# A nanobody at a tyrosine and an acidic loop of cystathionine beta-synthase

A tyrosine near the end of a helix marked this site on cystathionine beta-synthase from Alphaproteobacteria. It offered a binder both an aromatic ring and backbone groups for hydrogen bonding, and beside it ran a loop rich in acidic residues. The binder was a nanobody of 125 residues. All structures and rankings described here were computed, and none was measured in an experiment.

Target sequence: MRRHREKIDGFIAAVGSGGTLAGVALALRARNKDIKIALADPEGAALYSYYTSGELKSSGSSITEGIGQGRITANIADLEVDMAYQIPDSEALPYIFDLAEHEGMCLGGSSGINIAGAVRMAREMGPGHTIITVLADYGNRYQSKLFNPEFLRSKSLPTPAWLKHGQDIDITAVMEAEES

Starting nanobody: QVQLVESGGGSVQAGGSLRLSCVASGDTFSTFTIGWFRQAPGKEREGVAALKVSDGTTYYADSVKGRFTVSLDNAKNTVYLQMNSLKPEDTALYYCAAQVSRIRRDPLGPDYNYWGQGTQVTVSA

Predicted starting complex, target first:
Amino acid sequence: MRRHREKIDGFIAAVGSGGTLAGVALALRARNKDIKIALADPEGAALYSYYTSGELKSSGSSITEGIGQGRITANIADLEVDMAYQIPDSEALPYIFDLAEHEGMCLGGSSGINIAGAVRMAREMGPGHTIITVLADYGNRYQSKLFNPEFLRSKSLPTPAWLKHGQDIDITAVMEAEES
Amino acid sequence: QVQLVESGGGSVQAGGSLRLSCVASGDTFSTFTIGWFRQAPGKEREGVAALKVSDGTTYYADSVKGRFTVSLDNAKNTVYLQMNSLKPEDTALYYCAAQVSRIRRDPLGPDYNYWGQGTQVTVSA
């Protein structure tokens, strides 16, 4: 059976400064009033509670950086979303490690949150939908945490077997070698 | 915790008017969407009107447009449903509901977080 749809059905992203989710939502909604816009929020951050209950509540428990705000900025003050997902690090990290190992993609923690959120959104919307997300960060700036097995184990987070103790990982070099 | 109390129901002849009140408790009232729903015997509950408190935006079902008006009294945390030109088919149990979420939802759809007990409106021919 062939797909007959040529349009984007959904967009999901985490919020760092707020401009990406709000700006993309505005542009997509101008073209398609039925598009589904979703928030992917790291567990422990406050925006999930703001969107689902109206209250900003945070615990500060995620290892992801640059996303998961604890306050409402002007960029997101008027933004409504159609769905919101709270994503634990344990759900997000395997996507990052799988893509590094099998696809040669060097991605940061925000990309893992976005991918995990997109998977949840796809499951909720059902088959036959096209969902877009943002892969904004590279993993090389996260080597003290994201690619550090002692740090990951100290947080009881998924730690891939190929990740060695104290090893500096040049994900960019690995990706270039695999793409040739 | 959000609580909603409806009042103002009663009996009226066709062509008459009633005003329902919905008093909401809660510190975050300014972020609520308040919806009015009705359920006639043997029928599914349906959304008739709604008001987004933050900007005053209103929504109406086609069956009540031009006859019903929602309005807001922020000082009293109260939303009113003014019902004019009432018809016998408006007879129903009327509910106030609050949506505290900022997830976009059909304002006349059933996905509301809190519900009142209902107030009866009876319109005789």
């Amino acid at each position: 059976m062939r797909r007959h749809r040529e349009k984007i059905d959904g967009f999901i992203a985490a919020v760092g400064s707020g401009g990406t989710l709000a700006g993309v939502a505005l542009a997509l909604r101008a073209r398609n009033k039925d598009i589904k816009i979703a928030l992917a929020d790291p567990e422990g951050a406050a925006l999930y509670s703001y969107y689902t209950s109206g209250e900003l509540k945070s615990s500060g428990s995620s290892i992801t950086e640059g996303i998961g705000q604890g306050r409402i900025t002007a960029n997101i003050a008027d933004l409504e979303v159609d769905m919101a997902y709270q994503i634990p690090d344990s759900e997000a990290l395997p996507y990052i490690f799988d893509l590094a190992e099998h696809e040669g993609m060097c991605l940061g923690g925000s990309s893992g949150i976005n991918i995990a959120g997109a998977v949840r959104m796809a499951r909720e919307m059902g088959p036959g939908h096209t969902i877009i997300t943002v892969l904004a960060d590279y993993g090389n700036r996260y080597q003290s945490k994201l690619f550090n097995p002692e740090f990951l184990r100290s947080k009881s987070l998924p730690t891939p077997a190929w990740l060695k103790h104290g090893q500096d990982i040049d994900i960019t070099a690995v990706m270039e070698a695999e793409e040739s | 915790q959000v609580q909603l109390v409806e009042s103002g129901g009663g009996s009226v002849q066709a062509g008459g008017s009633l005003r329902l009140s919905c008093v909401a408790s809660g510190d975050t009232f300014s972020t609520f969407t308040i919806g009015w729903f009705r359920q006639a015997p043997g029928k599914e509950r349906e959304g008739v009107a709604a008001l987004k408190v933050s900007d005053g935006t209103t929504y109406y079902a086609d069956s009540v447009k031009g006859r019903f008006t929602v309005s807001l009294d922020n000082a009293k945390n109260t939303v009113y449903l003014q019902m004019n030109s009432l018809k016998p088919e408006d007879t129903a149990l009327y509910y106030c509901a609050a949506q505290v979420s900022r997830i976009r939802r059909d304002p006349l759809g059933p996905d509301y977080n809190y519900w009142g007990q209902g107030t009866q409106v009876t319109v005789s021919a």

Residues are numbered sequentially along each chain, without an antibody numbering scheme. At the start, the nanobody's CDR3 lay along the target's Tyr51 and the loop holding Glu80 and Asp82, while Lys52 of CDR2 formed a salt bridge with Glu80. Each step made one or more swaps in the incumbent, the best design up to that point, and was compared with it.

## CDR3 along the helix end

The first step, S101L/I103F, ranked worse than the starting design. In CDR3, Ser101 had hydrogen-bonded to the backbone of the target's Tyr51 and touched Thr52, while Ile103 had rested against Tyr51, Asp82 and Met83. The variant could not be placed reliably on the target. Two larger side chains may have crowded the helix end, but neither was tested alone.

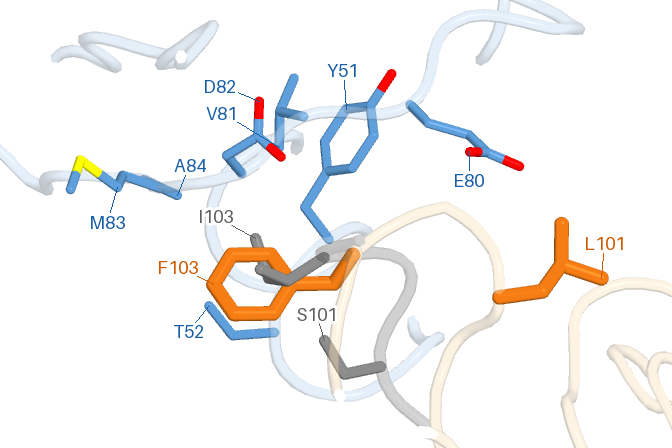
S101L/I103F near the target's Tyr51, Thr52 and Met83, with old side chains in gray, new ones in orange and target residues in blue. Each close-up shows one of several predicted models, with close polar atoms joined by dashes; the text goes by what most predictions agree on, which may be fewer bonds.

K52N/R102F also ranked lower. The nanobody's Lys52 had paired with Glu80, and its Arg102 had lain against the target's Tyr50 and Tyr51 while hydrogen-bonding to the backbone of Ala77. No dependable binding mode emerged. Removing two positive charges beside an acidic loop was a plausible cause, though their shares could not be separated.

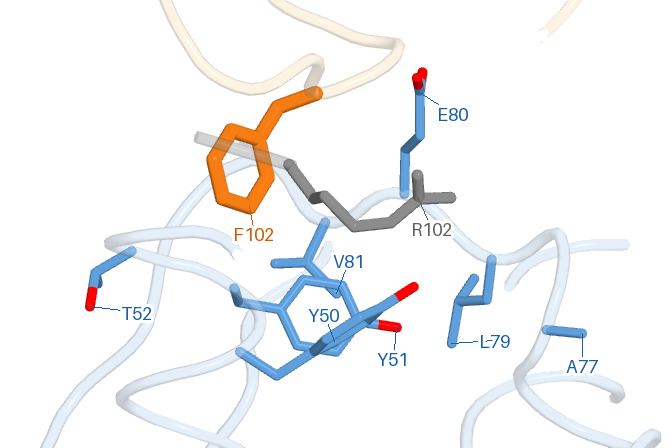
R102F beside the target's Tyr50, Tyr51 and Ala77, with the variant laid onto the earlier design's pose.

With S101D/R102S, the design ranked worse, and its position on the target was uncertain. Both CDR3 residues had been hydrogen-bonded to Tyr51. Serine was probably too short to reproduce the arginine's reach, and aspartate brought negative charge toward an already acidic surface. Either could have accounted for the result.

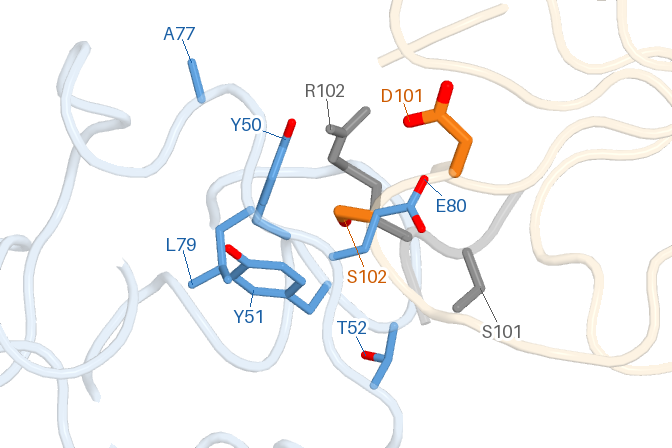
S101D/R102S with the target's Tyr50, Tyr51, Thr52 and Ala77.

## Arg104 at the acidic loop

R104D, a single swap in CDR3, ranked below the incumbent. Arg104 had formed a salt bridge with the target's Asp82, leaned on Glu80 and shared a backbone hydrogen bond with Val81, although it also sat near the like charge of the target's Arg29. The aspartate variant had no trustworthy placement. Any attraction to Arg29 apparently failed to offset facing two carboxylates.

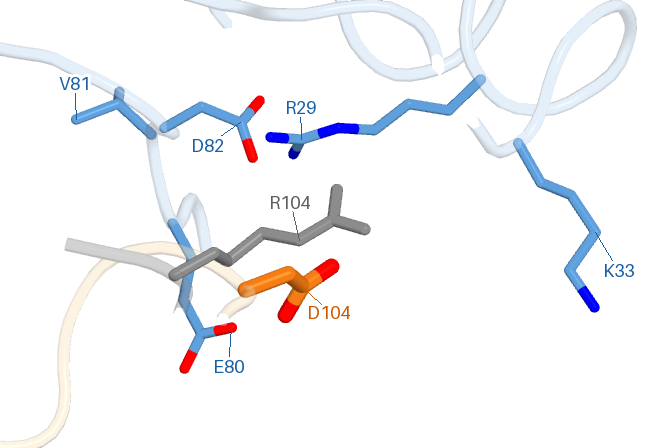
R104D among the target's Arg29, Glu80 and Asp82, with the variant laid onto the earlier design's pose.

R104M ranked lower as well, again without a reliable fit. Methionine kept a long, flexible side chain and removed the repulsion from the target's Arg29, but it could not form a salt bridge with Asp82. Together, the two swaps suggested that this position needed positive charge as well as length.

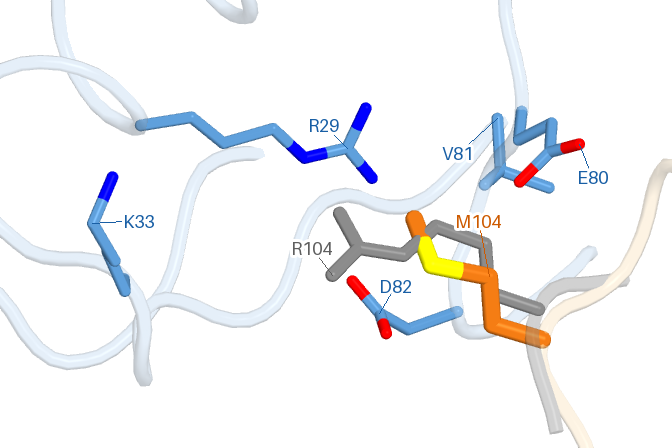
R104M near the target's Arg29, Glu80, Val81 and Asp82.

## CDR1 and the neighbouring CDR3 contacts

T31I ranked better and became the incumbent. Neither threonine nor isoleucine at this CDR1 position made steady contact with the target, so the changes lay elsewhere. The nanobody's Ser30 now met Gly54 and its Phe32 met Glu80, while Asp27 came near the like charge of Glu55. Arg102 lost its bond to Ala77, and Ile103 no longer rested on Tyr51. The swap may have adjusted how CDR1 sat, but the contacts did not clearly explain the gain.

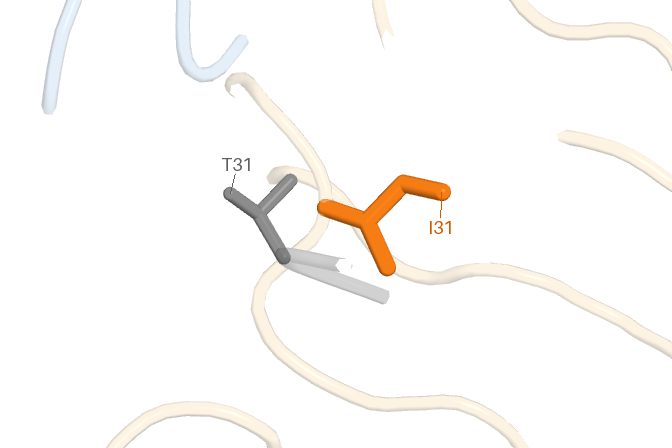
T31I, with no target residue close enough to be drawn.

S30G/I103L ranked worse than this new incumbent. The nanobody's Ser30 had touched Gly54, and Ile103 had lain against Asp82 and Met83, but the variant's docking was unresolved. Glycine may have loosened CDR1, or leucine, which branches farther from the backbone than isoleucine, may have fitted less well.

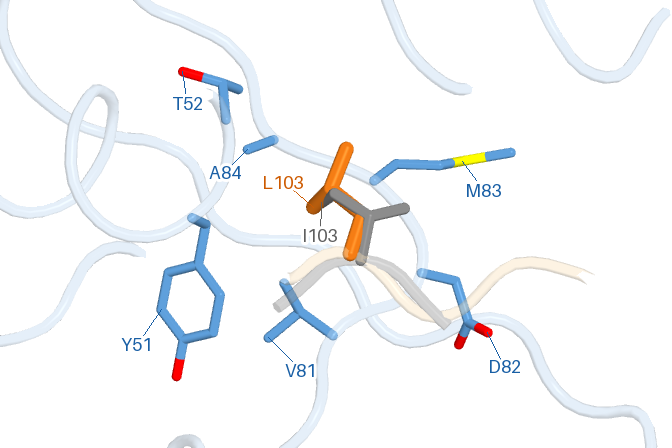
I103L beside the target's Tyr51, Asp82 and Met83.

The next step, F32Y/S101P, ranked lower. Phe32 of CDR1 had rested on the target's Glu80, and Ser101 had contacted Tyr51 and Thr52. No convincing complex was predicted. Proline lacks both a hydroxyl and a backbone NH, so it could not have donated a hydrogen bond to Tyr51, but the pairing left each swap's effect unknown.

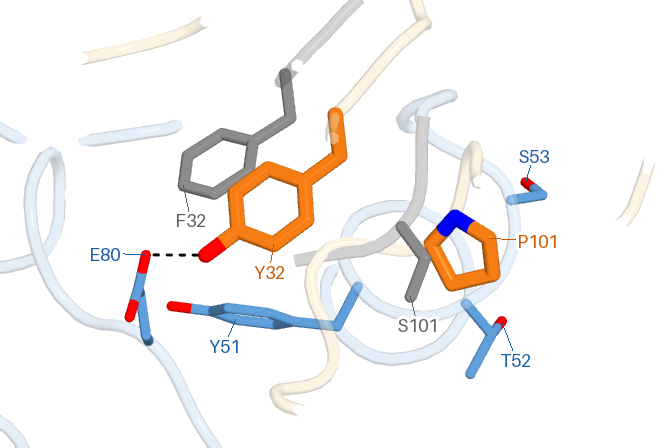
F32Y/S101P with the target's Tyr51, Thr52, Ser53 and Glu80.

V100I/R102G ranked far worse. In the incumbent, Val100 touched the target's Ser53 and shared a backbone hydrogen bond with Gly54, while Arg102 lay against Tyr50 and Tyr51 and hydrogen-bonded to both. The variant found no secure placement. Deleting the arginine side chain seemed the likelier cause, although the extra carbon at position 100 could also have mattered.

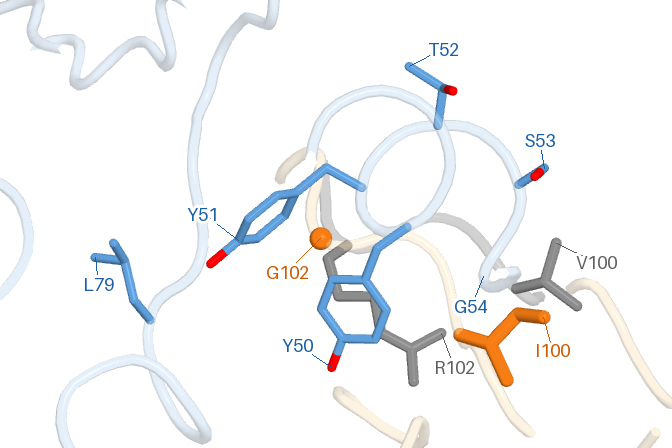
V100I/R102G near the target's Tyr50, Tyr51, Ser53 and Gly54.

On its own, I103H ranked far lower and left the binding mode in doubt. Ile103 had presented a compact hydrocarbon surface to the target's Asp82 and Met83, where histidine offered a flat, polar ring. Since the variants carrying phenylalanine or leucine here had also ranked worse, albeit with other swaps, isoleucine's shape may have mattered along with its hydrophobicity.

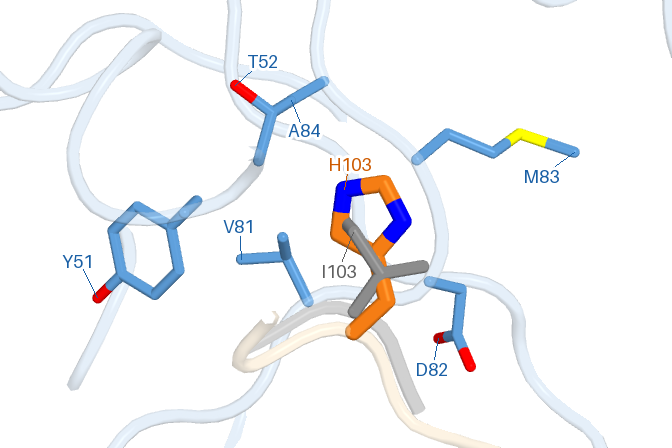
I103H against the target's Tyr51, Asp82, Met83 and Ala84.

## CDR1 facing Gly54, Glu55 and Glu80

D27E/F32H ranked about level with the incumbent, which was retained. Glutamate at position 27 of CDR1 remained near the like charge of the target's Glu55, and His32 only grazed Glu80, where phenylalanine had made fuller contact. Elsewhere, the nanobody's Phe29 reached Glu55, Arg102 reached Gly54 and Ile103 reached Ala84. The small gains and losses may have cancelled.

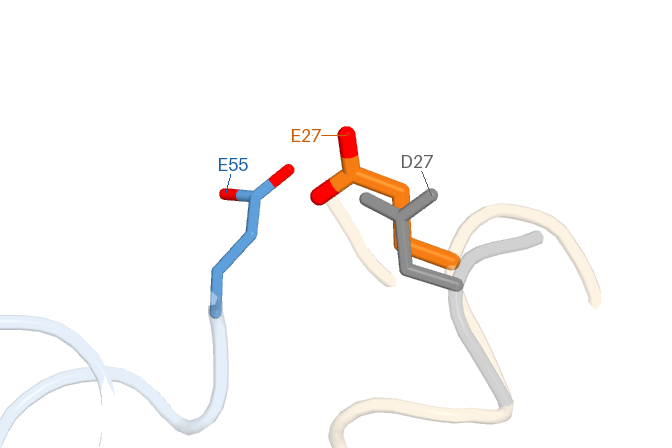
D27E beside the target's Glu55.

S30I/F32Y ranked higher, and both swaps were carried forward. Ile30 extended the serine's contact with the target's Gly54 to include Glu55. Tyr32 stayed against Glu80 and added a hydrogen bond to it, as a hydroxyl beside a carboxylate readily can. In CDR3, Ile103 regained Tyr51 and Arg102 met Gly54, while Val100 lost its backbone bond to Gly54 and Ser101 left Thr52.

Either swap could have supplied the gain. Tyrosine's presence in a better design did suggest that proline had been the difficulty in F32Y/S101P.

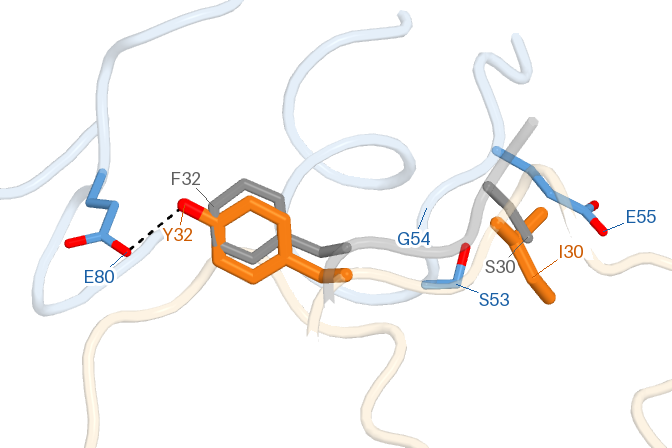
S30I/F32Y with the target's Gly54, Glu55 and Glu80.

## Arg102 beside the paired tyrosines

R102L/R104I ranked far below the incumbent. Arg102 had spanned the target's Tyr50, Tyr51 and Gly54, and Arg104 had lain along Glu80 and Asp82, near Arg29. With both replaced, the nanobody had no well-defined position. Hydrocarbon side chains were presumably poor partners for the acidic loop.

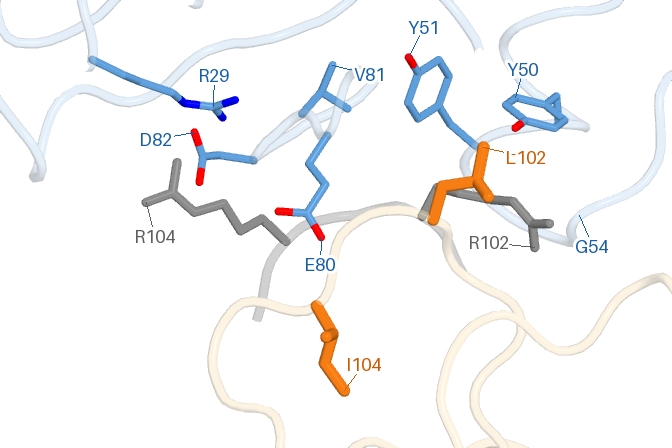
R102L/R104I near the target's Tyr50, Tyr51, Glu80 and Asp82, with the variant laid onto the earlier design's pose.

R102L alone also ranked far worse, with similarly uncertain docking, so this swap was enough for a large loss. Leucine could in principle lie against the target's tyrosines, but it lacked arginine's length, charge and side-chain hydrogen bond donors. The variants with phenylalanine, serine or glycine here had also ranked lower, consistent with a need for that combination.

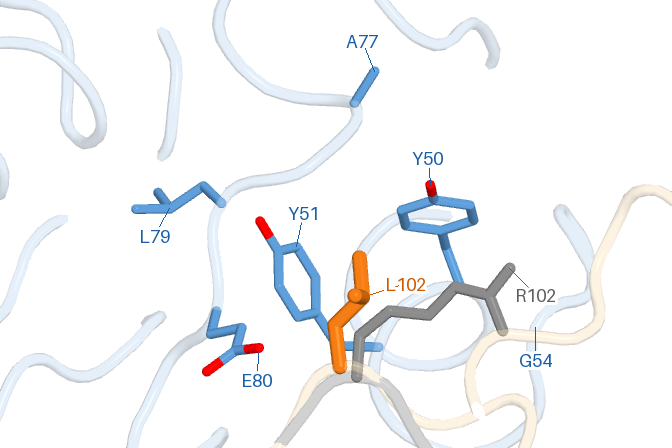
R102L beside the target's Tyr50, Tyr51 and Gly54.

## Position 100 against Tyr51, Thr52 and Ser53

I30S/V100P ranked far better and became the incumbent. The restored Ser30 made no steady contact, giving up the target's Gly54 and Glu55. Where valine had touched only Ser53, however, Pro100 nestled against Tyr51, Thr52 and Ser53. The nanobody shifted, bringing its Gln1 onto Glu55 and its Ile31 and Tyr32 onto Gly54.

The shift cost Tyr32 its hydrogen bond to Glu80, and Ser101 and Arg102 their bonds to the Tyr51 backbone. Close fit and a stiffer CDR3 may have outweighed those losses, though two residues had changed together.

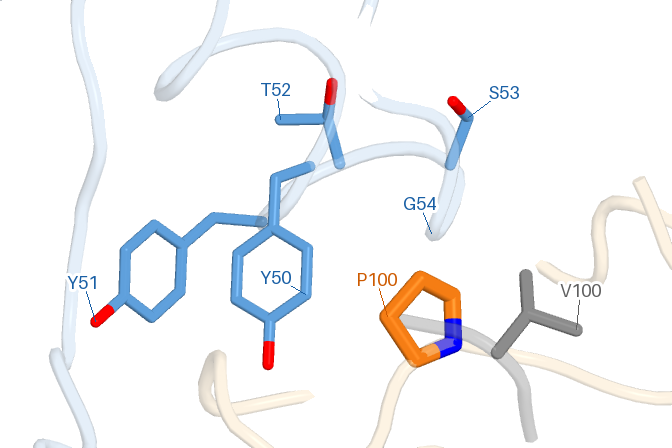
V100P against the target's Tyr51, Thr52 and Ser53.

P100A ranked far lower, and proline was kept. Alanine merely brushed the target's Ser53 and Gly54, and the nanobody shifted again. The contacts made by Gln1, Ile31 and Tyr32 with Glu55 and Gly54 disappeared, while the hydrogen bonds to Glu80 and Tyr51 returned. Because Ser30 was unchanged, this step isolated proline's importance. Its ring probably supported the preferred arrangement, for which the recovered hydrogen bonds were no substitute.

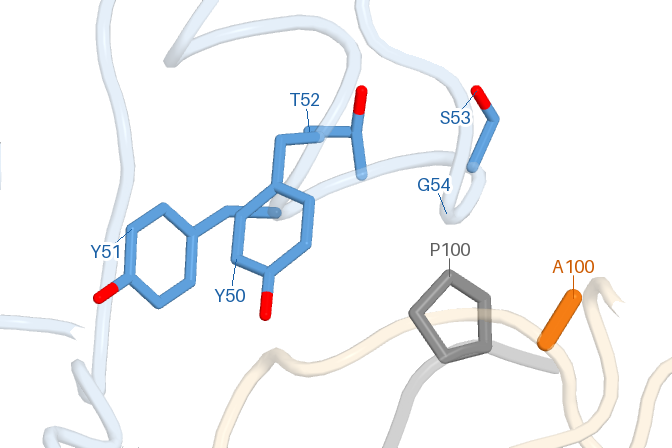
P100A beside the target's Tyr51, Thr52, Ser53 and Gly54.

## The assembled interface

The best design overall carried T31I/F32Y/V100P. It ranked far better than the start, and its interface was predicted with confidence.

Final nanobody: QVQLVESGGGSVQAGGSLRLSCVASGDTFSIYTIGWFRQAPGKEREGVAALKVSDGTTYYADSVKGRFTVSLDNAKNTVYLQMNSLKPEDTALYYCAAQPSRIRRDPLGPDYNYWGQGTQVTVSA

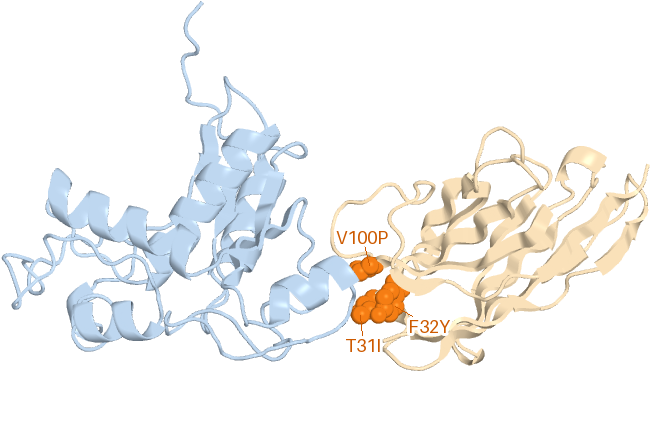
The whole final complex, with the target in pale blue, the nanobody in pale orange and side chains that differ from the start as orange spheres.

At the helix end, the predictions favored a compact, rigid side chain at nanobody position 100, with proline fitted against the target's Tyr51, Thr52 and Ser53. Around it, the nanobody's Arg105, Asn113 and Tyr114 hydrogen-bonded to the backbone of Thr52 or Ser53, although these positions were never varied. Ile31 and Tyr32 of CDR1 covered Gly54.

Along the acidic loop, the predictions favored long, positive side chains flanking a branched hydrophobic one. Arg102 formed a salt bridge with the target's Asp78 and hydrogen-bonded to Tyr50 and Ala77. Arg104 paired with Asp82 despite nearby Lys36, and both arginines made backbone hydrogen bonds with Val81. Between them, Ile103 sat against Tyr51, Val81, Met83 and Ala84. The nanobody's Lys52 kept its salt bridge with Glu80, though it was never tested alone.

The clearest things to avoid were neutral or acidic replacements for those two arginines, a polar ring at position 103, and trimming Pro100 to alanine. Replacing Ser101 was disfavored only in paired swaps. Overall, the predictions favored a close fit at the helix end and positive charge along the acidic loop, even at the price of individual hydrogen bonds.